Designing a minibinder against a YtkA-like domain

The surface covered by the binder was a patch of strands and adjoining loops on a YtkA-like domain-containing protein from Herpetosiphon. It was largely nonpolar and rich in methionine, with a few polar side chains mixed in. All structures here were computed, and each verdict on binding was a prediction from scoring a modelled interface, not a measurement.

Target sequence: MLRYTQLILLSLILVSLLGCSRTPSDDPRLNISLEQTPSTMAVQTIVLSISDGATPLENAKVQIEATMTHAGMPSQIVQLEPLGAGKYQANIDFSMLGEWVLIVNVTESNGAVMQRTLPAFNIQ

Starting binder, a helical design of 68 residues: DLRRIRRIADEGDVRRALRELQERYFYYNDRVQEAKAAGRAGSAEARRDKRRAERIMALSRELARRLQ

A model of the two together, with the target as the first chain:
């Protein structure tokens, strides 16, 4: 009786720990660059170039979370469409002036996942 | 007072008007987020603050089109 209770409690603790990890680690192997830094308060096209060394990263699933650095601001989450040659594109609505960041989530075809926050930029 | 801010933009100082709108947006949006965290998102005060923030955002989008 008590042994099963201890096992159930340990299992619940382990499941809770596994369920708390929601953010993938960065993978410094990948080069991610933003082709043109947005500057205008408008809907703008974003293109990322992603490579593994000199080799363009093909057939990845790429998601951006666009948000302001001011606390409490809503995020805009978009999936990027592949353009080929390691390029990925989406439209993002930069609806406020000020400092923004893009948080990039990459899932490779082999299942590897990573997240990277790009350098902040200003919409003016 | 949104009428004053619109007048600033109409007189040609669109970026100043946008900065003033954004400052006011942060004020009301922060209050909405605080109310939400406290379980009071449904209160009359929180609803009014949300509506004010929405009107400010709408004017910001309208004025921003003048910069494009």
């Amino acid at each position: 009786m008590l042994r099963y209770t201890q096992l159930i409690l340990l299992s619940l603790i382990l499941v809770s720990l596994l369920g708390c990890s929601r953010t993938p680690s960065d993978d410094p192997r990948l080069n991610i660059s933003l082709e043109q830094t947005p500057s205008t308060m408008a809907v703008q096209t974003i293109v990322l170039s992603i490579s593994d060394g000199a080799t363009p990263l093909e057939n990845a699933k790429v998601q951006i979370e666009a948000t302001m650095t001011h606390a409490g601001m809503p995020s805009q989450i978009v999936q990027l469409e592949p353009l080929g040659a390691g390029k990925y594109q989406a439209n993002i609505d930069f609806s406020m002036l000020g400092e923004w960041v893009l948080i990039v989530n990459v899932t490779e075809s082999n299942g590897a996942v990573m997240q990277r926050t790009l350098p902040a930029f200003n919409i003016q | 007072d949104l009428r004053r801010i619109r007048r600033i933009a109409d007189e040609g100082d669109v970026r100043r008007a946008l900065r003033e709108l954004q400052e006011r947006y942060f004020y009301y949006n922060d209050r909405v987020q605080e109310a939400k965290a406290a379980g009071r998102a449904g209160s009359a005060e929180a609803r009014r603050d949300k509506r004010r923030a929405e009107r400010i955002m709408a004017l910001s989008r309208e004025l921003a089109r003048r910069l494009q």

The starting design was the current lead at the outset. It could not be placed reliably on the target, so its residues had no trustworthy contacts. The first mutant, Arg19Glu, reversed a charge in the binder's second helix. Predicted binding was unchanged and the placement stayed uncertain, so the mutation was not kept.

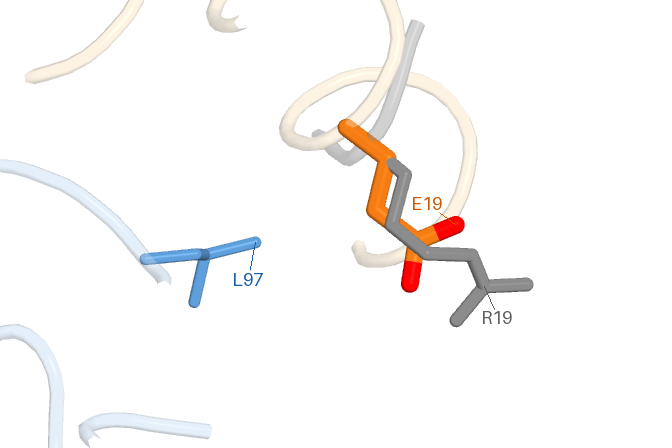
Arg19Glu near target Leu97, with the old side chain gray, the new one orange and the target residue blue. The close-ups each come from a single predicted structure, whose polar contacts are dashed; the text follows the consensus of the predictions, so the two can differ.

Leu18Trp and Gln22Leu added hydrophobic bulk to the same helix. The pair was predicted to weaken binding and was dropped. The greasier surface produced no dependable pose.

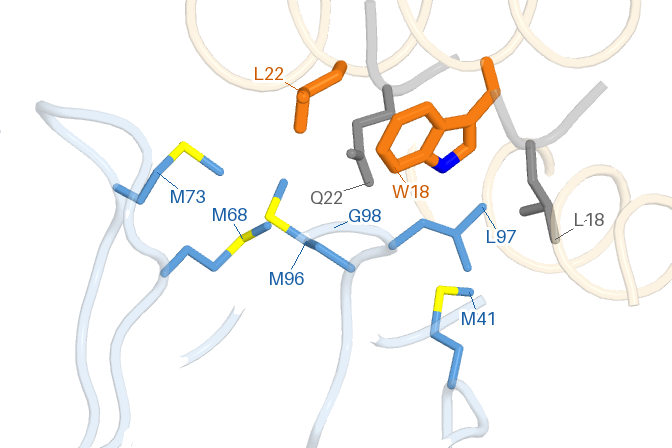
Leu18Trp and Gln22Leu with target residues including Met41, Met96 and Leu97.

Arg61Gln removed a positive charge from the third helix. This mutant was expected to bind about as well as the current lead, still without a settled pose, and was set aside.

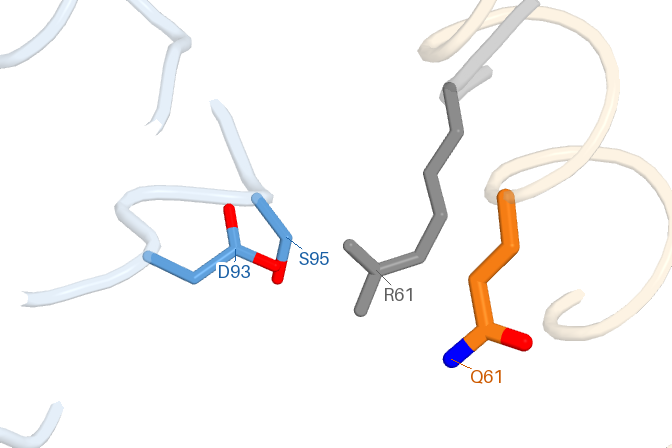
Arg61Gln beside target Asp93 and Ser95.

Arg15Lys exchanged one basic residue for another in the second helix. It was neither superior nor inferior by the score. The placement remained unresolved, and arginine stayed.

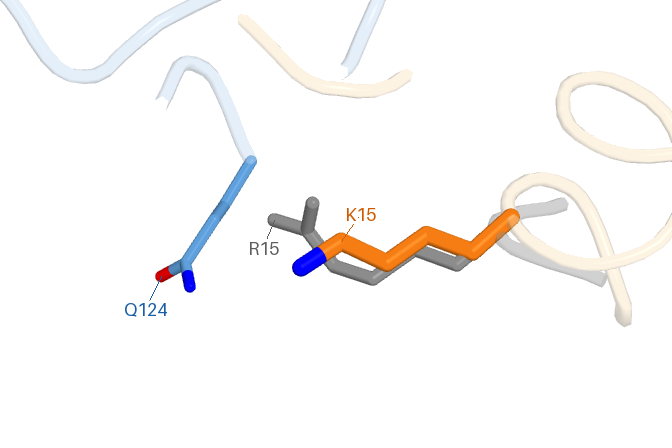
Arg15Lys with target Gln124.

Glu23Asp shortened an acidic side chain in the second helix. Predicted binding hardly moved, and the mutation was not adopted. The aspartate had no consistent partner on the target, which may explain the indifference.

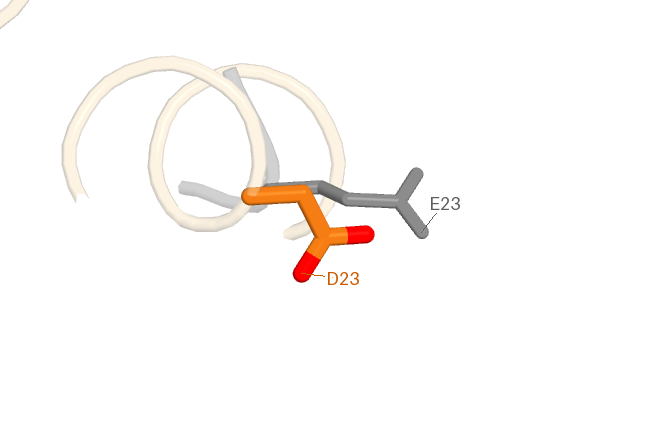
Glu23Asp, with no target residue close enough to draw.

Gln22Asp and Tyr25Met introduced an acid and removed an aromatic ring, both in the second helix. Together they were predicted to impair binding and were discarded. Without a reliable pose, contacts offered no explanation.

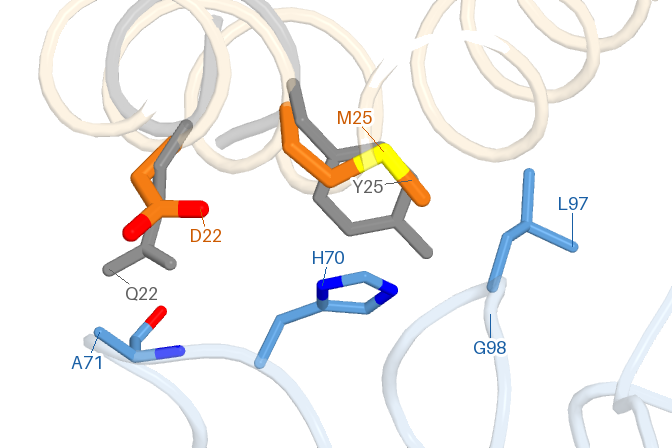
Gln22Asp and Tyr25Met with target His70, Ala71, Leu97 and Gly98, the old binder overlaid on the new pose.

Gln22Gly removed a side chain from the second helix, while Ala64Met lengthened one in the third. This mutant was expected to be a weaker binder and was rejected. Glycine tends to destabilize helices, but the pose was uncertain and either mutation could have been responsible.

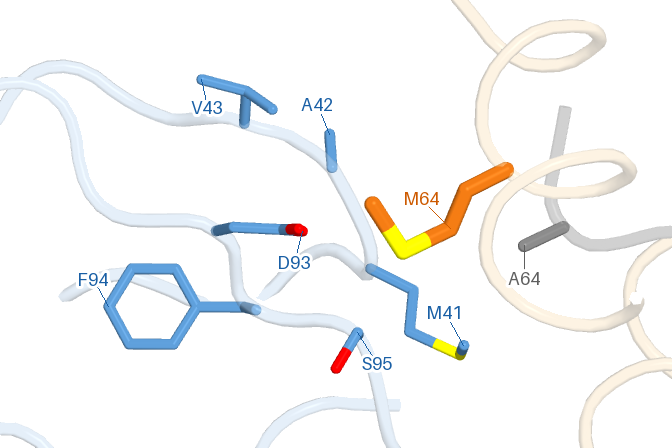
Ala64Met among target residues including Met41, Ala42, Asp93 and Ser95.

Asp30Ser took an acid from the second helix, and Gln68Met made the binder's terminal residue nonpolar. The result was inferior by the score, with no clear docking position, and neither mutation was kept.

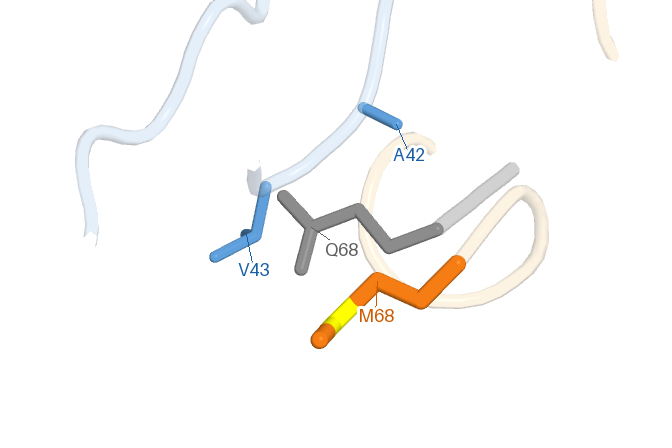
Gln68Met near target Ala42 and Val43, the old binder overlaid on the new pose.

Asn29Asp turned a second-helix amide into an acid of similar shape. The mutant was predicted to bind worse and was dropped. The charge or the loss of a hydrogen bond donor may have mattered, but no credible interface was available to check.

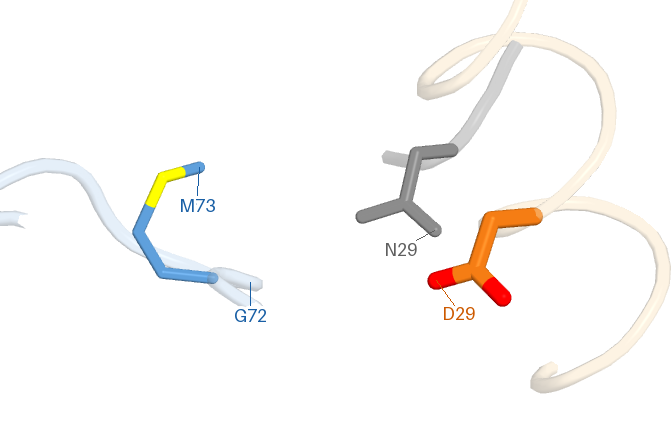
Asn29Asp beside target Gly72 and Met73.

Asn29Gln lengthened that same amide, and Gln33Thr put a branched side chain one turn along. Predicted binding stayed about level and the pose stayed doubtful, leaving the current lead in place.

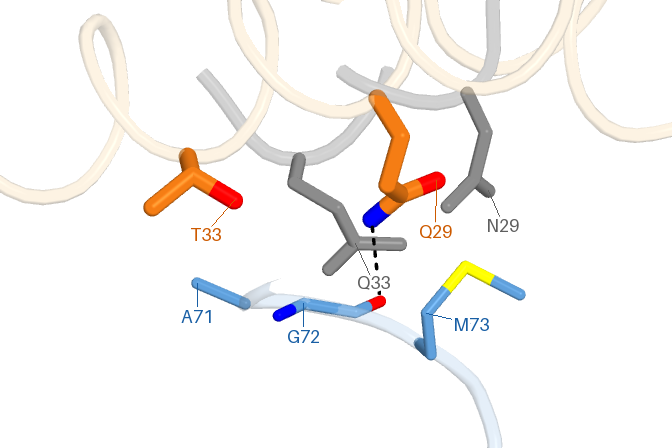
Asn29Gln and Gln33Thr with target Ala71, Gly72 and Met73.

Met57Thr and Gln68Ile placed beta-branched residues in the third helix and at the chain's end. They were predicted to weaken binding and were not retained. The placement was too uncertain to show why.

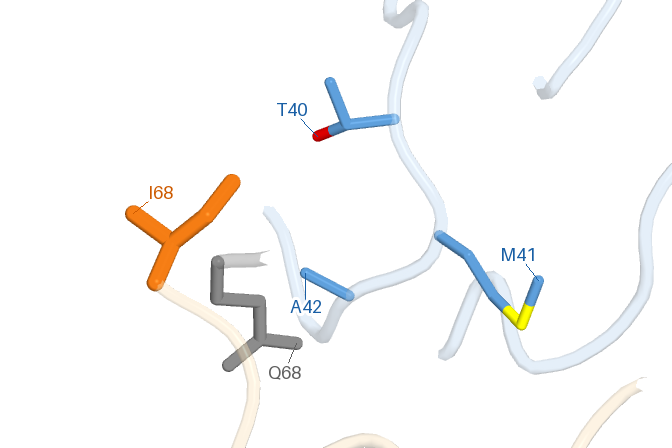
Gln68Ile near target Thr40, Met41 and Ala42.

Tyr25Glu replaced a second-helix aromatic ring with an acid. It was inferior by the score, so tyrosine stayed. No firm pose emerged, though both mutants lacking this ring had fared worse, suggesting that it was useful.

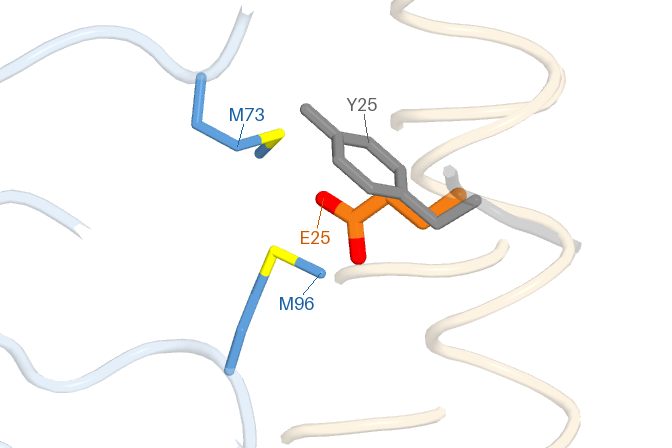
Tyr25Glu with target Met73 and Met96.

Ala64Val added two methyl groups to a small third-helix side chain. The mutant was predicted to bind far better and became the current lead. The binder now had a defined pose, with its Val64 nestled against target Met41, Ala42, Asp93 and Ser95. Valine probably filled a shallow hollow that alanine left partly empty, helping to fix the helix in position.

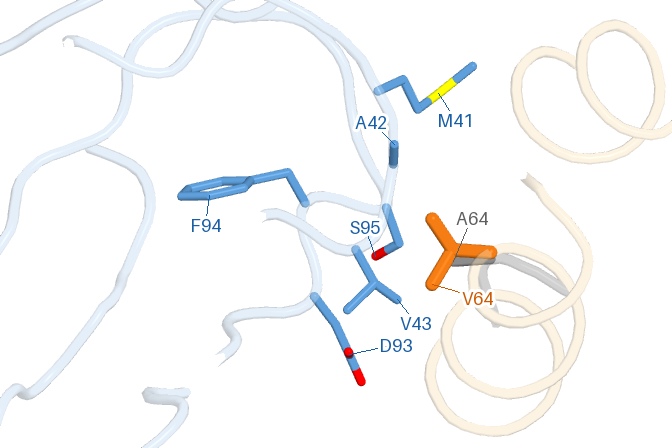
Ala64Val among target residues including Met41, Ala42, Asp93 and Ser95, the old binder overlaid on the new pose.

Leu18Ile and Val64Arg altered a leucine resting on target Met41 and the valine touching target Met41, Ala42, Asp93 and Ser95. This mutant was expected to be a much weaker binder and was rejected. The isoleucine still touched target Met41, while the arginine lay against target Met41 and Ser95 and formed a salt bridge with Asp93. Binder Phe26 also gained contact with target Met96. However, binder Arg15 and Asn29 lost their hydrogen bonds to the target backbone at Met41 and Ala71, and binder Met57 left target Pro74. The long arginine may have shifted the whole binder, although its effect was not isolated.

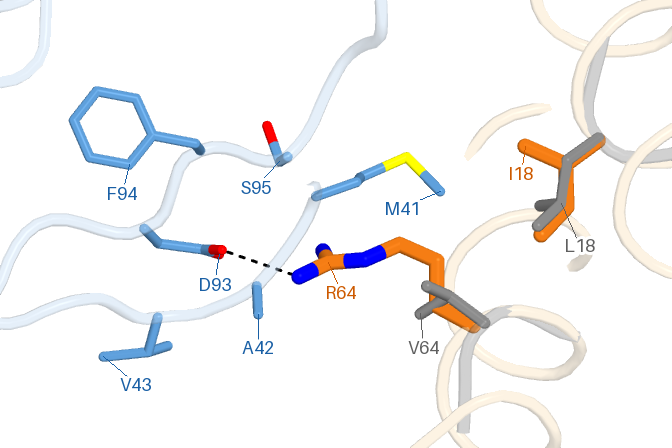
Val64Arg and Leu18Ile with target residues including Met41, Asp93 and Ser95, the old binder overlaid on the new pose.

Asn29Gln was then tried alone, where the asparagine was hydrogen bonded to the backbone of target Ala71. It was predicted to impair binding and was dropped. The glutamine bonded to the backbone of target Gly72 instead, so its extra methylene apparently moved the amide to a less favorable spot. The earlier neutral result with this mutation had included Gln33Thr and come before there was a defined pose to disturb.

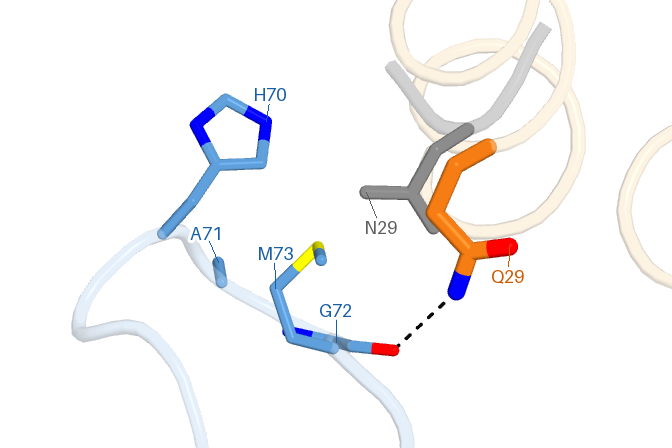
Asn29Gln beside target His70, Ala71, Gly72 and Met73.

Ser60Ala removed the hydroxyl from a third-helix residue that only grazed target Ser95 and Met96. The mutant was predicted to bind worse, and serine was retained. Alanine brushed the same residues, so the contacts did not explain the loss.

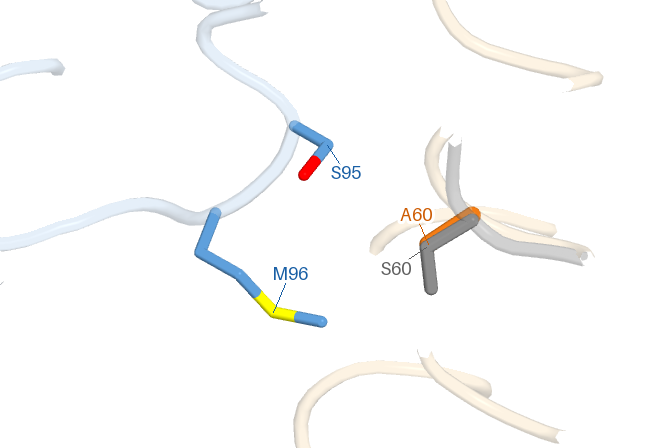
Ser60Ala next to target Ser95 and Met96.

Phe26Gln and Arg61Pro changed a second-helix ring lying against target His70 and Met73, and a third-helix arginine that skimmed target Ser75, Gln76, Asp93 and Ser95. The pair was far inferior by the score and was discarded. The binder could no longer be placed reliably. Proline may have disrupted the helix, and glutamine may have given up useful aromatic packing, but their shares could not be separated.

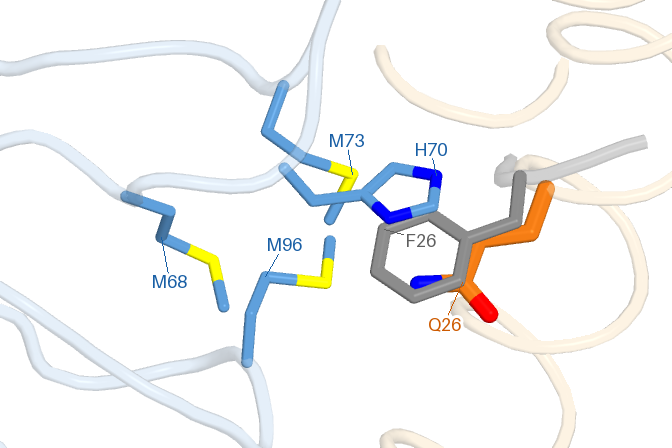
Phe26Gln with target Met68, His70, Met73 and Met96.

Met57Tyr and Val64Tyr put rings in place of the methionine touching target Pro74 and Met96 and the valine seated on target Met41, Ala42, Asp93 and Ser95. They were predicted to weaken binding greatly, and the current lead stood. Binder Tyr64 kept the valine's partners and added hydrogen bonds to target Asp93 and the Val43 backbone, but binder Tyr57 found no lasting contact. The backbone bonds made by binder Arg15 and Asn29 vanished again, and binder Arg65 came off target Val43. As with arginine, a large residue at position 64 may have gained local contacts while prying apart distant ones.

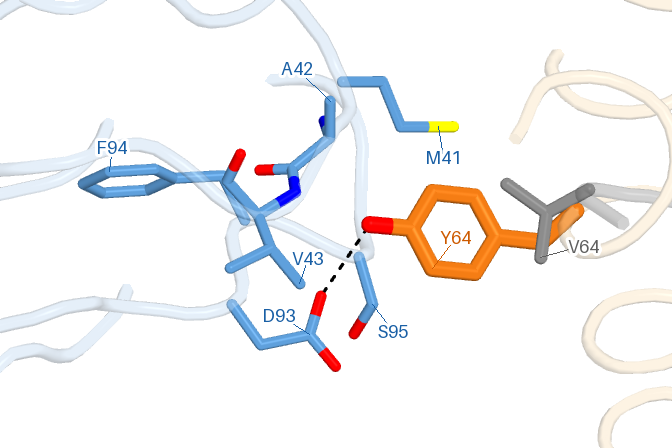
Val64Tyr among target residues including Met41, Val43 and Asp93, the old binder overlaid on the new pose.

Gln22Asn was combined with Met57Tyr. The glutamine had rested on target Met96 and Leu97 and hydrogen bonded to the Leu97 backbone, while the methionine had touched target Pro74 and Met96. This mutant was predicted to improve binding and became the current lead. Binder Asn22 kept the packing and bonded to the backbones of both target Ser95 and Leu97, and binder Tyr57 lay on target Pro74 and Met96. Elsewhere, binder Ser60 gained a hydrogen bond to target Ser95, and binder Arg61 and Arg65 settled against target Asp93. The shorter amide may have allowed a closer fit while the ring covered nonpolar surface, though neither mutation could be credited alone. Since tyrosine was tolerated at position 57 here, Val64Tyr looked the likelier cause of the preceding loss.

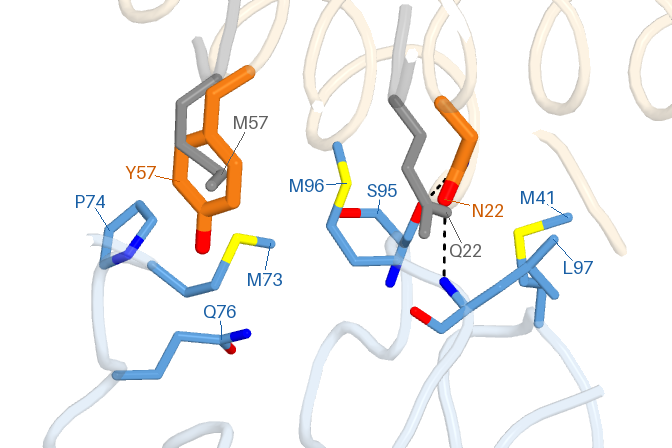
Gln22Asn and Met57Tyr with target residues including Pro74, Ser95, Met96 and Leu97.

That design, carrying Gln22Asn, Met57Tyr and Ala64Val, was the best overall. Its interface was modelled with confidence, and it was expected to be a far stronger binder than the start.

Final binder sequence: DLRRIRRIADEGDVRRALRELNERYFYYNDRVQEAKAAGRAGSAEARRDKRRAERIYALSRELVRRLQ

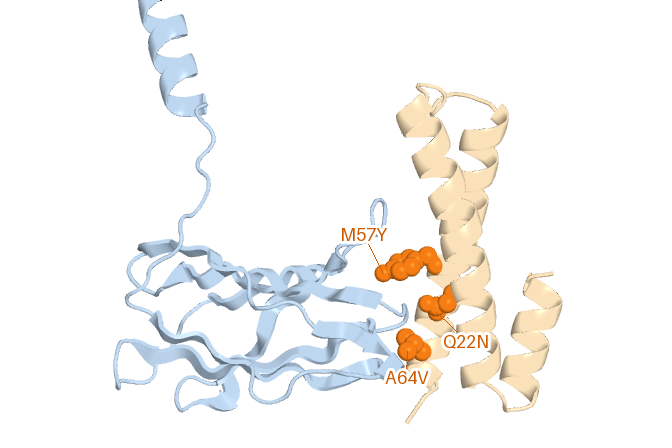
The final complex, with the target pale blue, the binder pale orange and the side chains that differ from the start as orange spheres.

The predictions most clearly favored a compact hydrophobic residue at binder position 64, facing target Ala42, Asp93 and Ser95. Valine alone brought a large gain over alanine, whereas methionine, arginine and tyrosine each appeared in a double mutant that fared worse. Aromatic residues covered the nonpolar loops, with binder Tyr25, Phe26 and Tyr57 spread over target His70, Met73, Pro74 and Met96, while binder Leu18 rested on target Met41.

For polar contacts, the predictions favored short amides at binder positions 22 and 29, reaching the target's loop backbone, and serine at position 60. The final model also had binder Arg15 bonded to the backbone of target Met41, binder Asp30 bonded to target His70, and binder Arg61 and Arg65 in salt bridges with target Asp93. The predictions argued against bulk at binder position 64, an acid or longer amide at 29, and probably the loss of the rings at 25 and 26 or a proline in the third helix. A new salt bridge or hydrogen bond did not improve predicted binding when contacts across the rest of the interface were lost with it.